The target is peroxiredoxin-6.

Target sequence: MPGGLLLGDVAPNFEANTTVGRIRFHDFLGDSWGILFSHPRDFTPVCTTELGRAAKLAPEFAKRNVKLIALSIDSVEDHLAWSKDINAYNCEEPTEKLPFPIIDDRNRELAILLGMLDPAEKDEKGMPVTARVVFVFGPDKKLKLSILYPATTGRNFDEILRVVISLQLTAEKRVATPVDWKDGDSVMVLPTIPEEEAKKLFPKGVFTKELPSGKKYLRYTPQP

Starting minibinder sequence: LSYNERVDAELNRQIRETERNVEAARRKAERSGSAEDREDYENWQNILRAYRLYRARREAKARQ

The two are predicted to dock like this:
């Protein structure tokens, strides 16, 4: 796959046709966090379940100031018709409305620019289609995290929500989240913070694990 | 090869493959005259244009 976005890159301010009309990406994001996620094809089983789950979780993203936007190489007309199937999958009224727009990237211009094409996947005409990519952008329009899945592995949108919560927490507090972290768990004190400063920053307590090296870098604090 | 050299090599490979597909689609549309084959040719041309636009953006950035 040629190029694409790296961590810290500013998202291109592209224009795109979507199920809610034409948008300019930075205007769409505004002051929010943003998640741009691609899927291979409309009217396919894995993609339907994924966008269904994204729609169910949309309120959790919205309350955290996170906007969702999807992308595939299908037309806006296909996206609208397919939204009825997505809503029916969710046991909702089968309308053409979803809580997020879907971009029409039929010419692959955005998929190429952003590095979202899957070199192993072609449509019936031999034309490239998108992988299952997730890009998380901060309010500064910079890429904070990306996830790249192949066509045969459905994404876990609860995990996507989990990582956004971590990104927002660590952007506001001088902490990091440890392995297998979920919202509510203790977090890690950054190793560059001296003990006296850590006590001031984290009044709920700082708990240092004893290690064979004698070094005191493994420090936890209740989620601030 | 550096990361950027590897990216440019893969991009050029994709452009060459797409150029072959454009030519094949052109010939098929000429033989059949069908609306479907003409649409396929146009779609391949759009994909090629997208790759070439991206290459031009990379070349311009490299000159800065």
């Amino acid at each position: 796959m040629p190029g694409g976005l790296l961590l810290g890159d500013v998202a291109p301010n592209f224009e795109a046709n979507t199920t809610v009309g034409r948008i300019r990406f930075h205007d769409f994001l505004g002051d929010s966090w943003g998640i741009l996620f691609s899927h291979p094809r409309d009217f396919t089983p894995v993609c339907t379940t994924e966008l269904g789950r994204a729609a169910k979780l949309a309120p959790e993203f919205a309350k955290r100031n996170v906007k969702l936007i999807a992308l595939s190489i299908d037309s806006v007309e296909d996206h609208l018709a397919w939204s009825k199937d997505i809503n029916a999958y969710n046991c909702e009224e089968p309308t053409e409305k979803l809580p997020f727009p879907i971009i029409d990237d039929r010419n692959r211009e955005l998929a190429i620019l952003l590095g979202m094409l899957d070199p192993a996947e072609k449509d019936e005409k031999g034309m490239p289609v998108t992988a299952r990519v997730v890009f998380v952008f901060g309010p500064d329009k910079k890429l904070k995290l990306s996830i790249l899945y192949p066509a045969t592995t459905g994404r876990n949108f609860d995990e996507i929500l989990r990582v956004v919560i971590s990104l927002q927490l660590t952007a506001e507090k001088r902490v990091a989240t440890p392995v297998d972290w979920k919202d509510g768990d203790s977090v890690m004190v950054l190793p560059t913070i001296p003990e006296e400063e850590a006590k001031k920053l984290f009044p709920k307590g700082v708990f240092t694990k004893e290690l064979p090296s004698g070094k005191k870098y493994l420090r936890y604090t209740p989620q601030p | 090869l550096s990361y950027n050299e590897r990216v440019d090599a893969e991009l050029n490979r994709q452009i060459r493959e797409t150029e072959r597909n454009v030519e094949a689609a052109r010939r098929k549309a000429e033989r059949s005259g069908s609306a479907e084959d003409r649409e396929d040719y146009e779609n391949w041309q759009n994909i090629l244009r997208a790759y070439r636009l991206y290459r031009a953006r990379r070349e311009a950035k490299a000159r800065q």

All structures and binding effects described here are computational predictions, not experimental measurements.

The first trial makes the mutation Y54K in helix 2 of the binder, and it ranks better than the starting design. Tyr54 lies against the target's Ile112 and Leu113 and hydrogen-bonds to the backbone of its Gly4. The lysine instead bonds to the target backbone at Gly3 and Ile112. In binder helix 1, Tyr3 gains a hydrogen bond to target Gly3, while Glu10 and Leu11 give up some contact with the target's N-terminus. A long, flexible side chain ending in an amine probably suits this position because it can reach carbonyls in separate stretches of the target. This design becomes the baseline, the best so far, on which further mutations are made and judged.

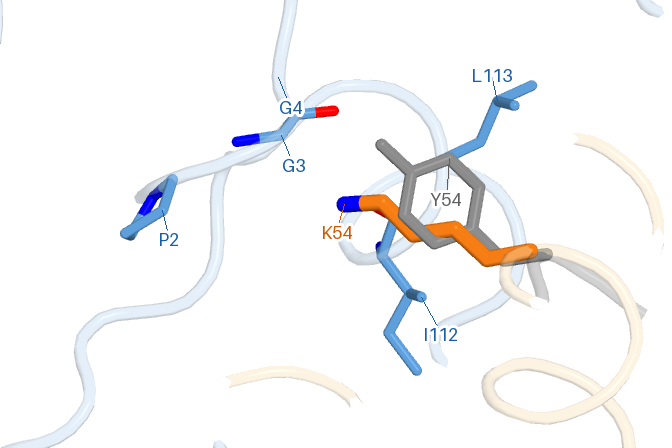
Y54K beside target Gly3, Ile112 and Leu113, with the old side chain in gray, the new in orange and target residues in blue. Here and below, any dashes link polar atoms that lie close in one sampled model; the discussion ignores those that don't recur across predictions.

I47Y, in the middle of helix 2, brings a large predicted loss. Ile47 rests against the target's Arg108 and Met127. The tyrosine keeps these partners and also reaches Ile112 and Pro128, but binder Asn43 loses touch with Met127. The ring may be too bulky, spreading across the target at the expense of the fit around it.

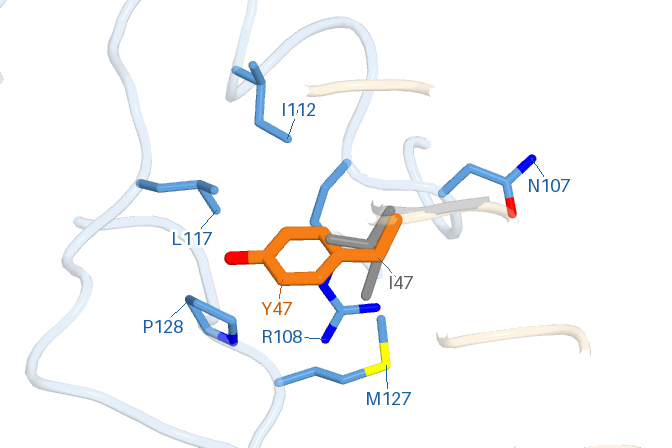
I47Y among target Arg108, Ile112, Met127 and Pro128.

One helical turn earlier, N43Q is expected to enhance affinity. Both amides touch the target's Met127, but glutamine also hydrogen-bonds to the backbone of target Arg106. Its extra methylene plausibly supplies the reach, although the bond need not be the whole explanation. Gln43 joins Lys54 in the baseline.

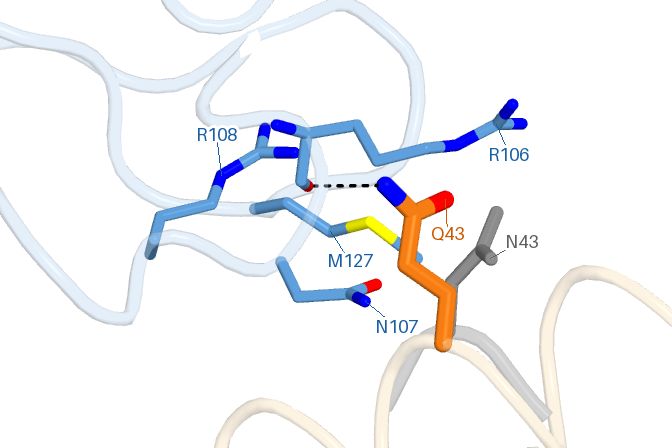
N43Q with target Arg106, Asn107, Arg108 and Met127.

With E36D, near the start of helix 2, predicted affinity is essentially unchanged. Glu36 forms a salt bridge with the target's Lys125, whereas the shorter aspartate makes no lasting contact. The bridge seems to contribute little, perhaps because binder Asp40 also pairs with that lysine. The baseline keeps Glu36.

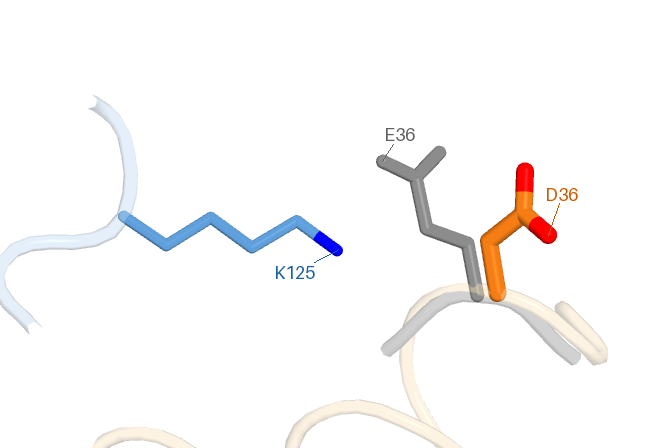
E36D and target Lys125.

The helix 2 mutation Y51L ranks worse. Tyrosine and leucine both lie against the target's Ile112, so the contacts alone do not explain the difference. A broad aromatic ring may cover this hydrophobic surface better than a smaller aliphatic group does.

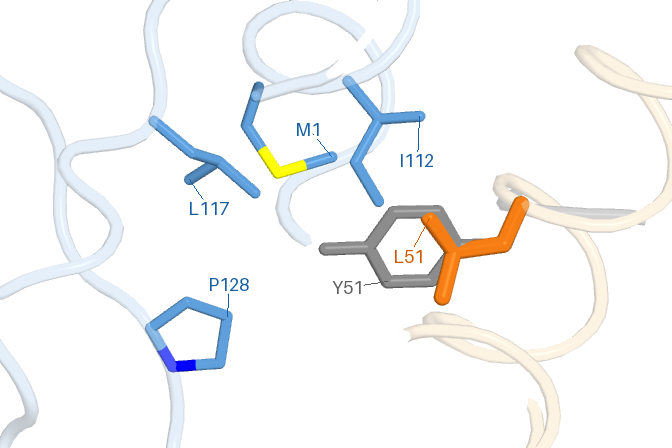
Y51L near target Ile112, Leu117 and Pro128.

Predicted affinity is far lower with I47Q. The glutamine stays against the target's Arg108 but loses the isoleucine's contact with target Met127. A polar amide is a poor partner for methionine and is costly to withdraw from water. Taken with I47Y, this suggests that position 47 needs a side chain that is both nonpolar and compact.

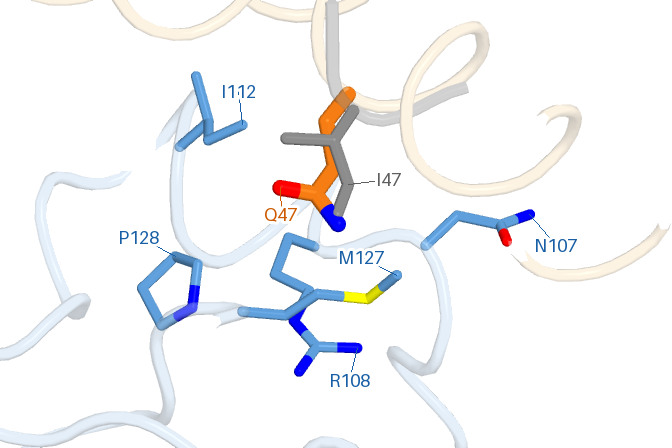
I47Q with target Arg108, Ile112 and Met127.

The next trial combines E10D in helix 1 with Q43R, A50Y and K54T in helix 2, and it ranks far worse. In the baseline, these positions meet the target at Pro2, at Arg106 and Met127, at Glu109, and at Gly3 and Ile112, respectively. The mutant cannot be placed reliably on the target, so its contacts are unknown. Repulsion between arginines, crowding at position 50 and loss of the lysine's reach are all plausible, but no single mutation can be blamed.

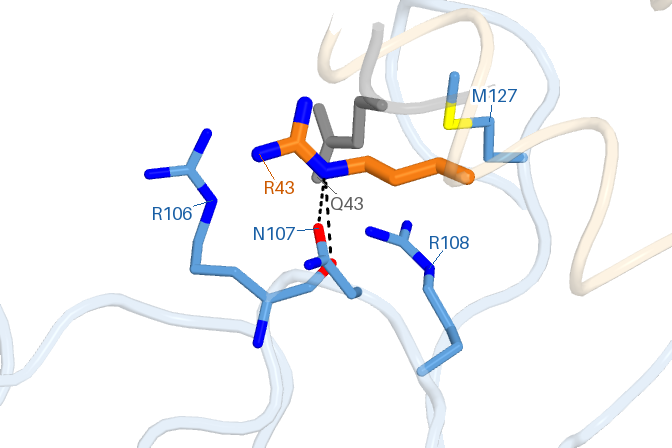
Q43R, one of the combined mutations, with target Arg106, Arg108 and Met127.

K54V, made alone, is expected to reduce affinity greatly. Valine makes nonpolar contact with the target's Ile112 and Leu113, but its side chain cannot replace the lysine's hydrogen bonds to the backbone of Gly3 and Ile112. This supports the inference that position 54 needs length and a hydrogen-bond donor as well as hydrophobic contact.

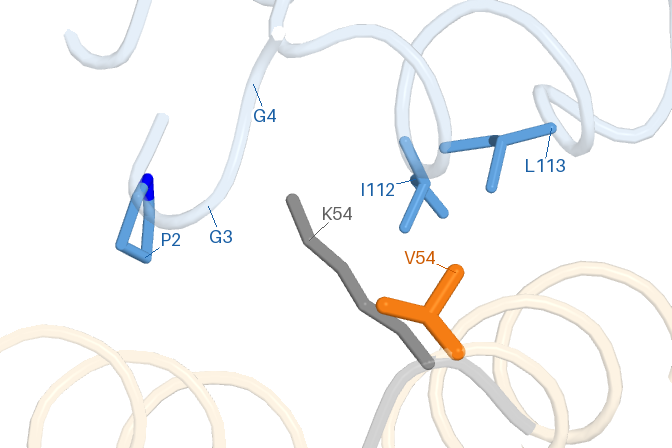
K54V beside target Gly3, Ile112 and Leu113.

In helix 1, V7Y gives a predicted loss. Val7 sits against the target's Pro2 and Gly3, and tyrosine preserves those contacts while adding a hydrogen bond to the Gly3 backbone. Nothing in these contacts accounts for the result, though the larger ring may be harder to accommodate against the target's N-terminal segment.

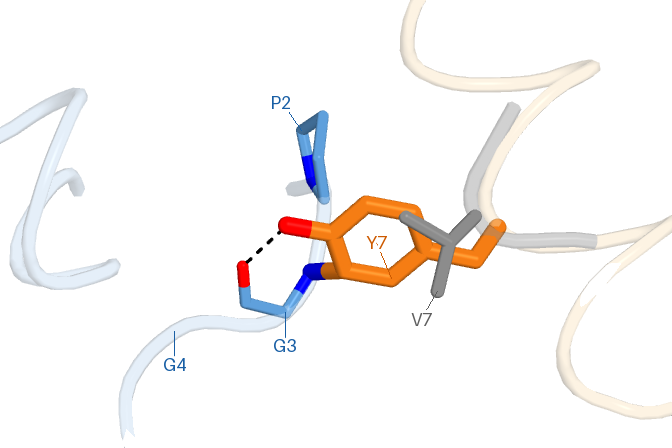
V7Y alongside target Pro2, Gly3 and Gly4.

A50T ranks far worse than the baseline. Ala50 lies against the target's Glu109. Threonine touches target Ile112 as well, while binder Arg57, two turns along helix 2, loses its contact with target Leu113. The helices may approach so closely here that a branched side chain disturbs their fit, and threonine's lower helix propensity could add to the cost.

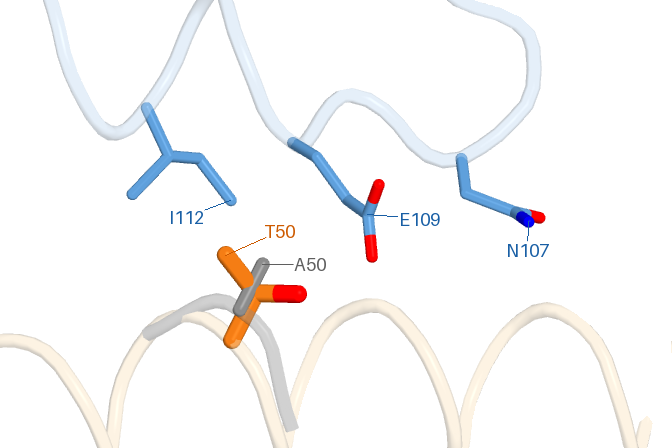
A50T facing target Asn107, Glu109 and Ile112.

A large predicted loss follows from Y51I. Isoleucine maintains the contact with the target's Ile112, but binder Lys54 loses its hydrogen bond to target Gly3. Since both aliphatic replacements fall short of tyrosine, the ring probably matters. Branching close to the backbone may also unsettle the neighboring turn, which would explain why isoleucine fares worse than leucine.

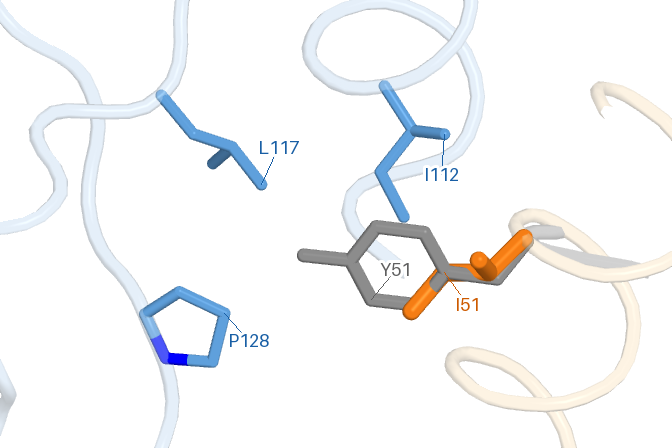
Y51I near target Ile112, Leu117 and Pro128.

Q43D ranks about level with the baseline. Aspartate exchanges the glutamine's hydrogen bond to the backbone of target Arg106 for a salt bridge with the same residue, and it still touches target Met127. One polar interaction appears to compensate for the other, and Gln43 stays.

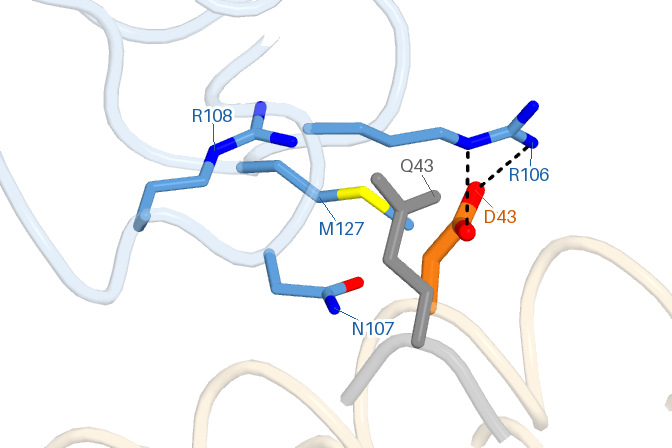
Q43D with target Arg106, Arg108 and Met127.

W44Q, in helix 2, lowers predicted affinity. Trp44 covers Gly126 and Met127 in a target loop. Glutamine keeps the Met127 contact and bonds to the backbone of target Lys125, but leaves Gly126. Elsewhere, binder Gln14 and Glu17 gain polar interactions with target Lys122, and binder Ile47 reaches target Asn107. These additions apparently do not make up for a flat ring lying across the loop.

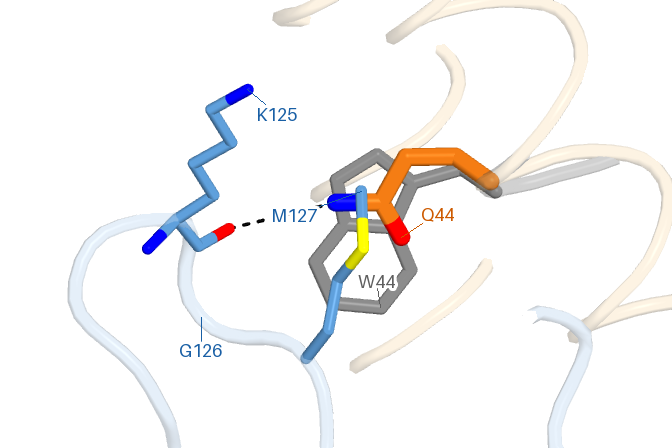
W44Q beside target Lys125, Gly126 and Met127.

Together, Q14K in helix 1 and Q43L, N46D and R57Y in helix 2 give a predicted gain. Leu43 rests against the target's Arg106 and Met127 without the glutamine's hydrogen bond. Asp46 keeps the asparagine's contact with target Asn107 but likewise loses a hydrogen bond. Tyr57 takes over the arginine's contact with target Leu113. Lys14, replacing a residue with no stable contact, comes near the like charge of target Lys122, which would ordinarily be unfavorable. Better nonpolar contact at position 43 or 57 might outweigh these costs, but the trial does not separate the contributions. All four mutations enter the baseline.

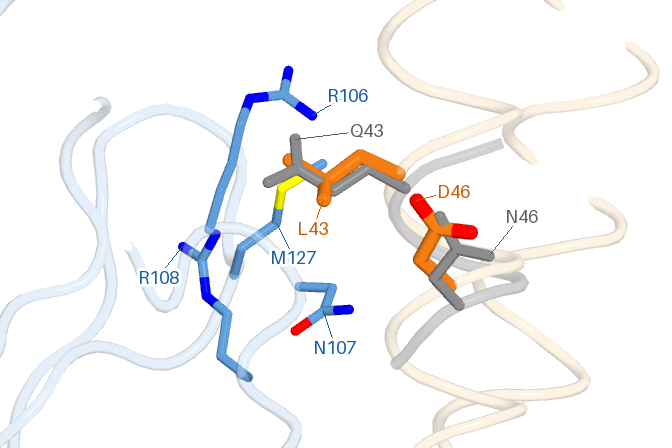
Q43L and N46D with target Arg106, Asn107, Arg108 and Met127.

The combination of E10W, W44F, A50N and Y57R is expected to reduce affinity. Trp10 reaches the target's Met1 and Pro2, whereas Glu10 has no stable contact in this baseline. Phe44 covers the same loop residues as tryptophan, and binder Asp40 gains contact with target Met127. Asn50 remains against target Glu109 and adds a bond to the backbone of Asn107, while Arg57 only grazes target Leu113. Weaker contact at position 57 or extra bulk at position 50 could be responsible, although neither is isolated here.

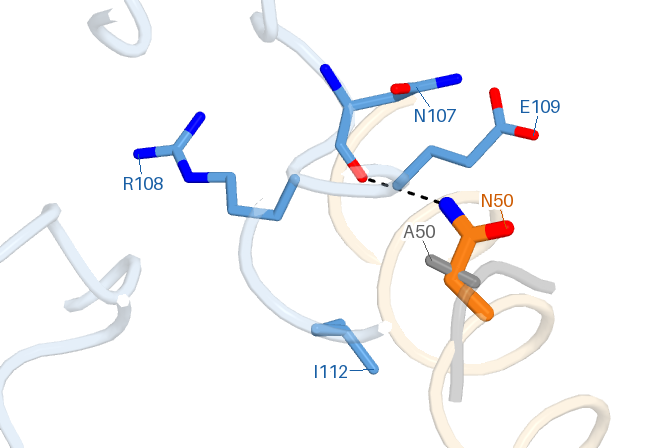
A50N, one of the combined mutations, near target Asn107, Glu109 and Ile112.

A design carrying N4D, K14R, Y41W and L43E ranks worse. Binder positions 4 and 41 make no persistent contact before or after mutation. Arg14 touches the target's Met1 in place of the lysine's approach to Lys122. Glu43 forms salt bridges with target Arg106 and Arg108 and retains contact with Met127, which binder Asp40 now also meets. These changes look favorable and leave the outcome unexplained. The cost of desolvating charges, or effects within the binder itself, may be involved.

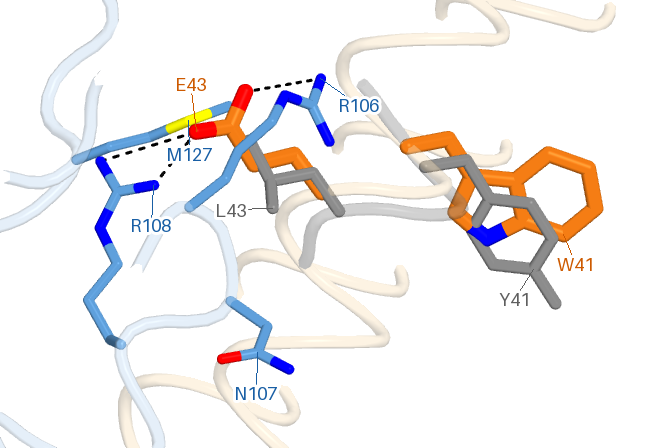
L43E and Y41W with target Arg106, Arg108 and Met127.

L43S leaves predicted affinity about the same. Serine still touches the target's Met127 but loses the leucine's contact with Arg106. Meanwhile, binder Tyr3 meets target Leu6, and binder Lys54 gains a bond to the backbone of target Pro2. Either these gains compensate, or leucine's bulk contributes little. The baseline retains Leu43.

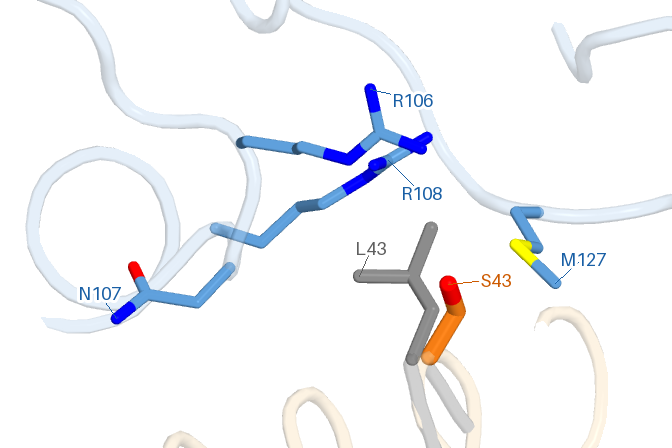
L43S with target Arg106, Asn107, Arg108 and Met127.

The best design overall carries Q14K, N43L, N46D, Y54K and R57Y relative to the starting sequence. It ranks far better than the start, and its interface is predicted with confidence.

Final sequence: LSYNERVDAELNRKIRETERNVEAARRKAERSGSAEDREDYELWQDILRAYRLKRAYREAKARQ

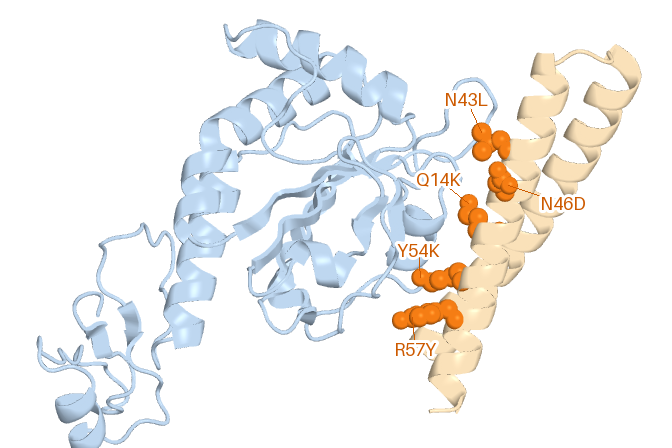
The final complex, with the target in pale blue, the binder in pale orange and side chains that differ from the start as orange spheres.

Against this target, the predictions favor a binder whose second helix fits closely along the surface from Arg106 to Leu113 and the loop around Met127. The clearest preferences lie at binder positions 47, 50, 51 and 54. Position 47 favors a compact hydrophobic residue, isoleucine, against target Arg108 and Met127, and position 50 favors the small alanine against target Glu109. Position 51 does best with tyrosine over target Ile112, and position 54 with a lysine that can donate hydrogen bonds to the target backbone at Gly3, Ile112 and Leu113.

Around this core, the predictions favor tryptophan at position 44 over target Gly126 and Met127, and valine at position 7 against target Pro2 and Gly3. Binder Tyr57, Asp46 and Lys14 are supported only as part of a group. Position 43 is comparatively tolerant, with aspartate matching glutamine and serine matching leucine, and the salt bridge from position 36 appears dispensable.

The changes to avoid are a bulky or polar residue at 47, a larger one at 50, aliphatic replacements at 51, a short branched residue at 54, a polar amide at 44 and a large ring at 7. Several designs add hydrogen bonds or salt bridges and still rank worse, so the predictions favor preserving the shape of the core over simply adding contacts.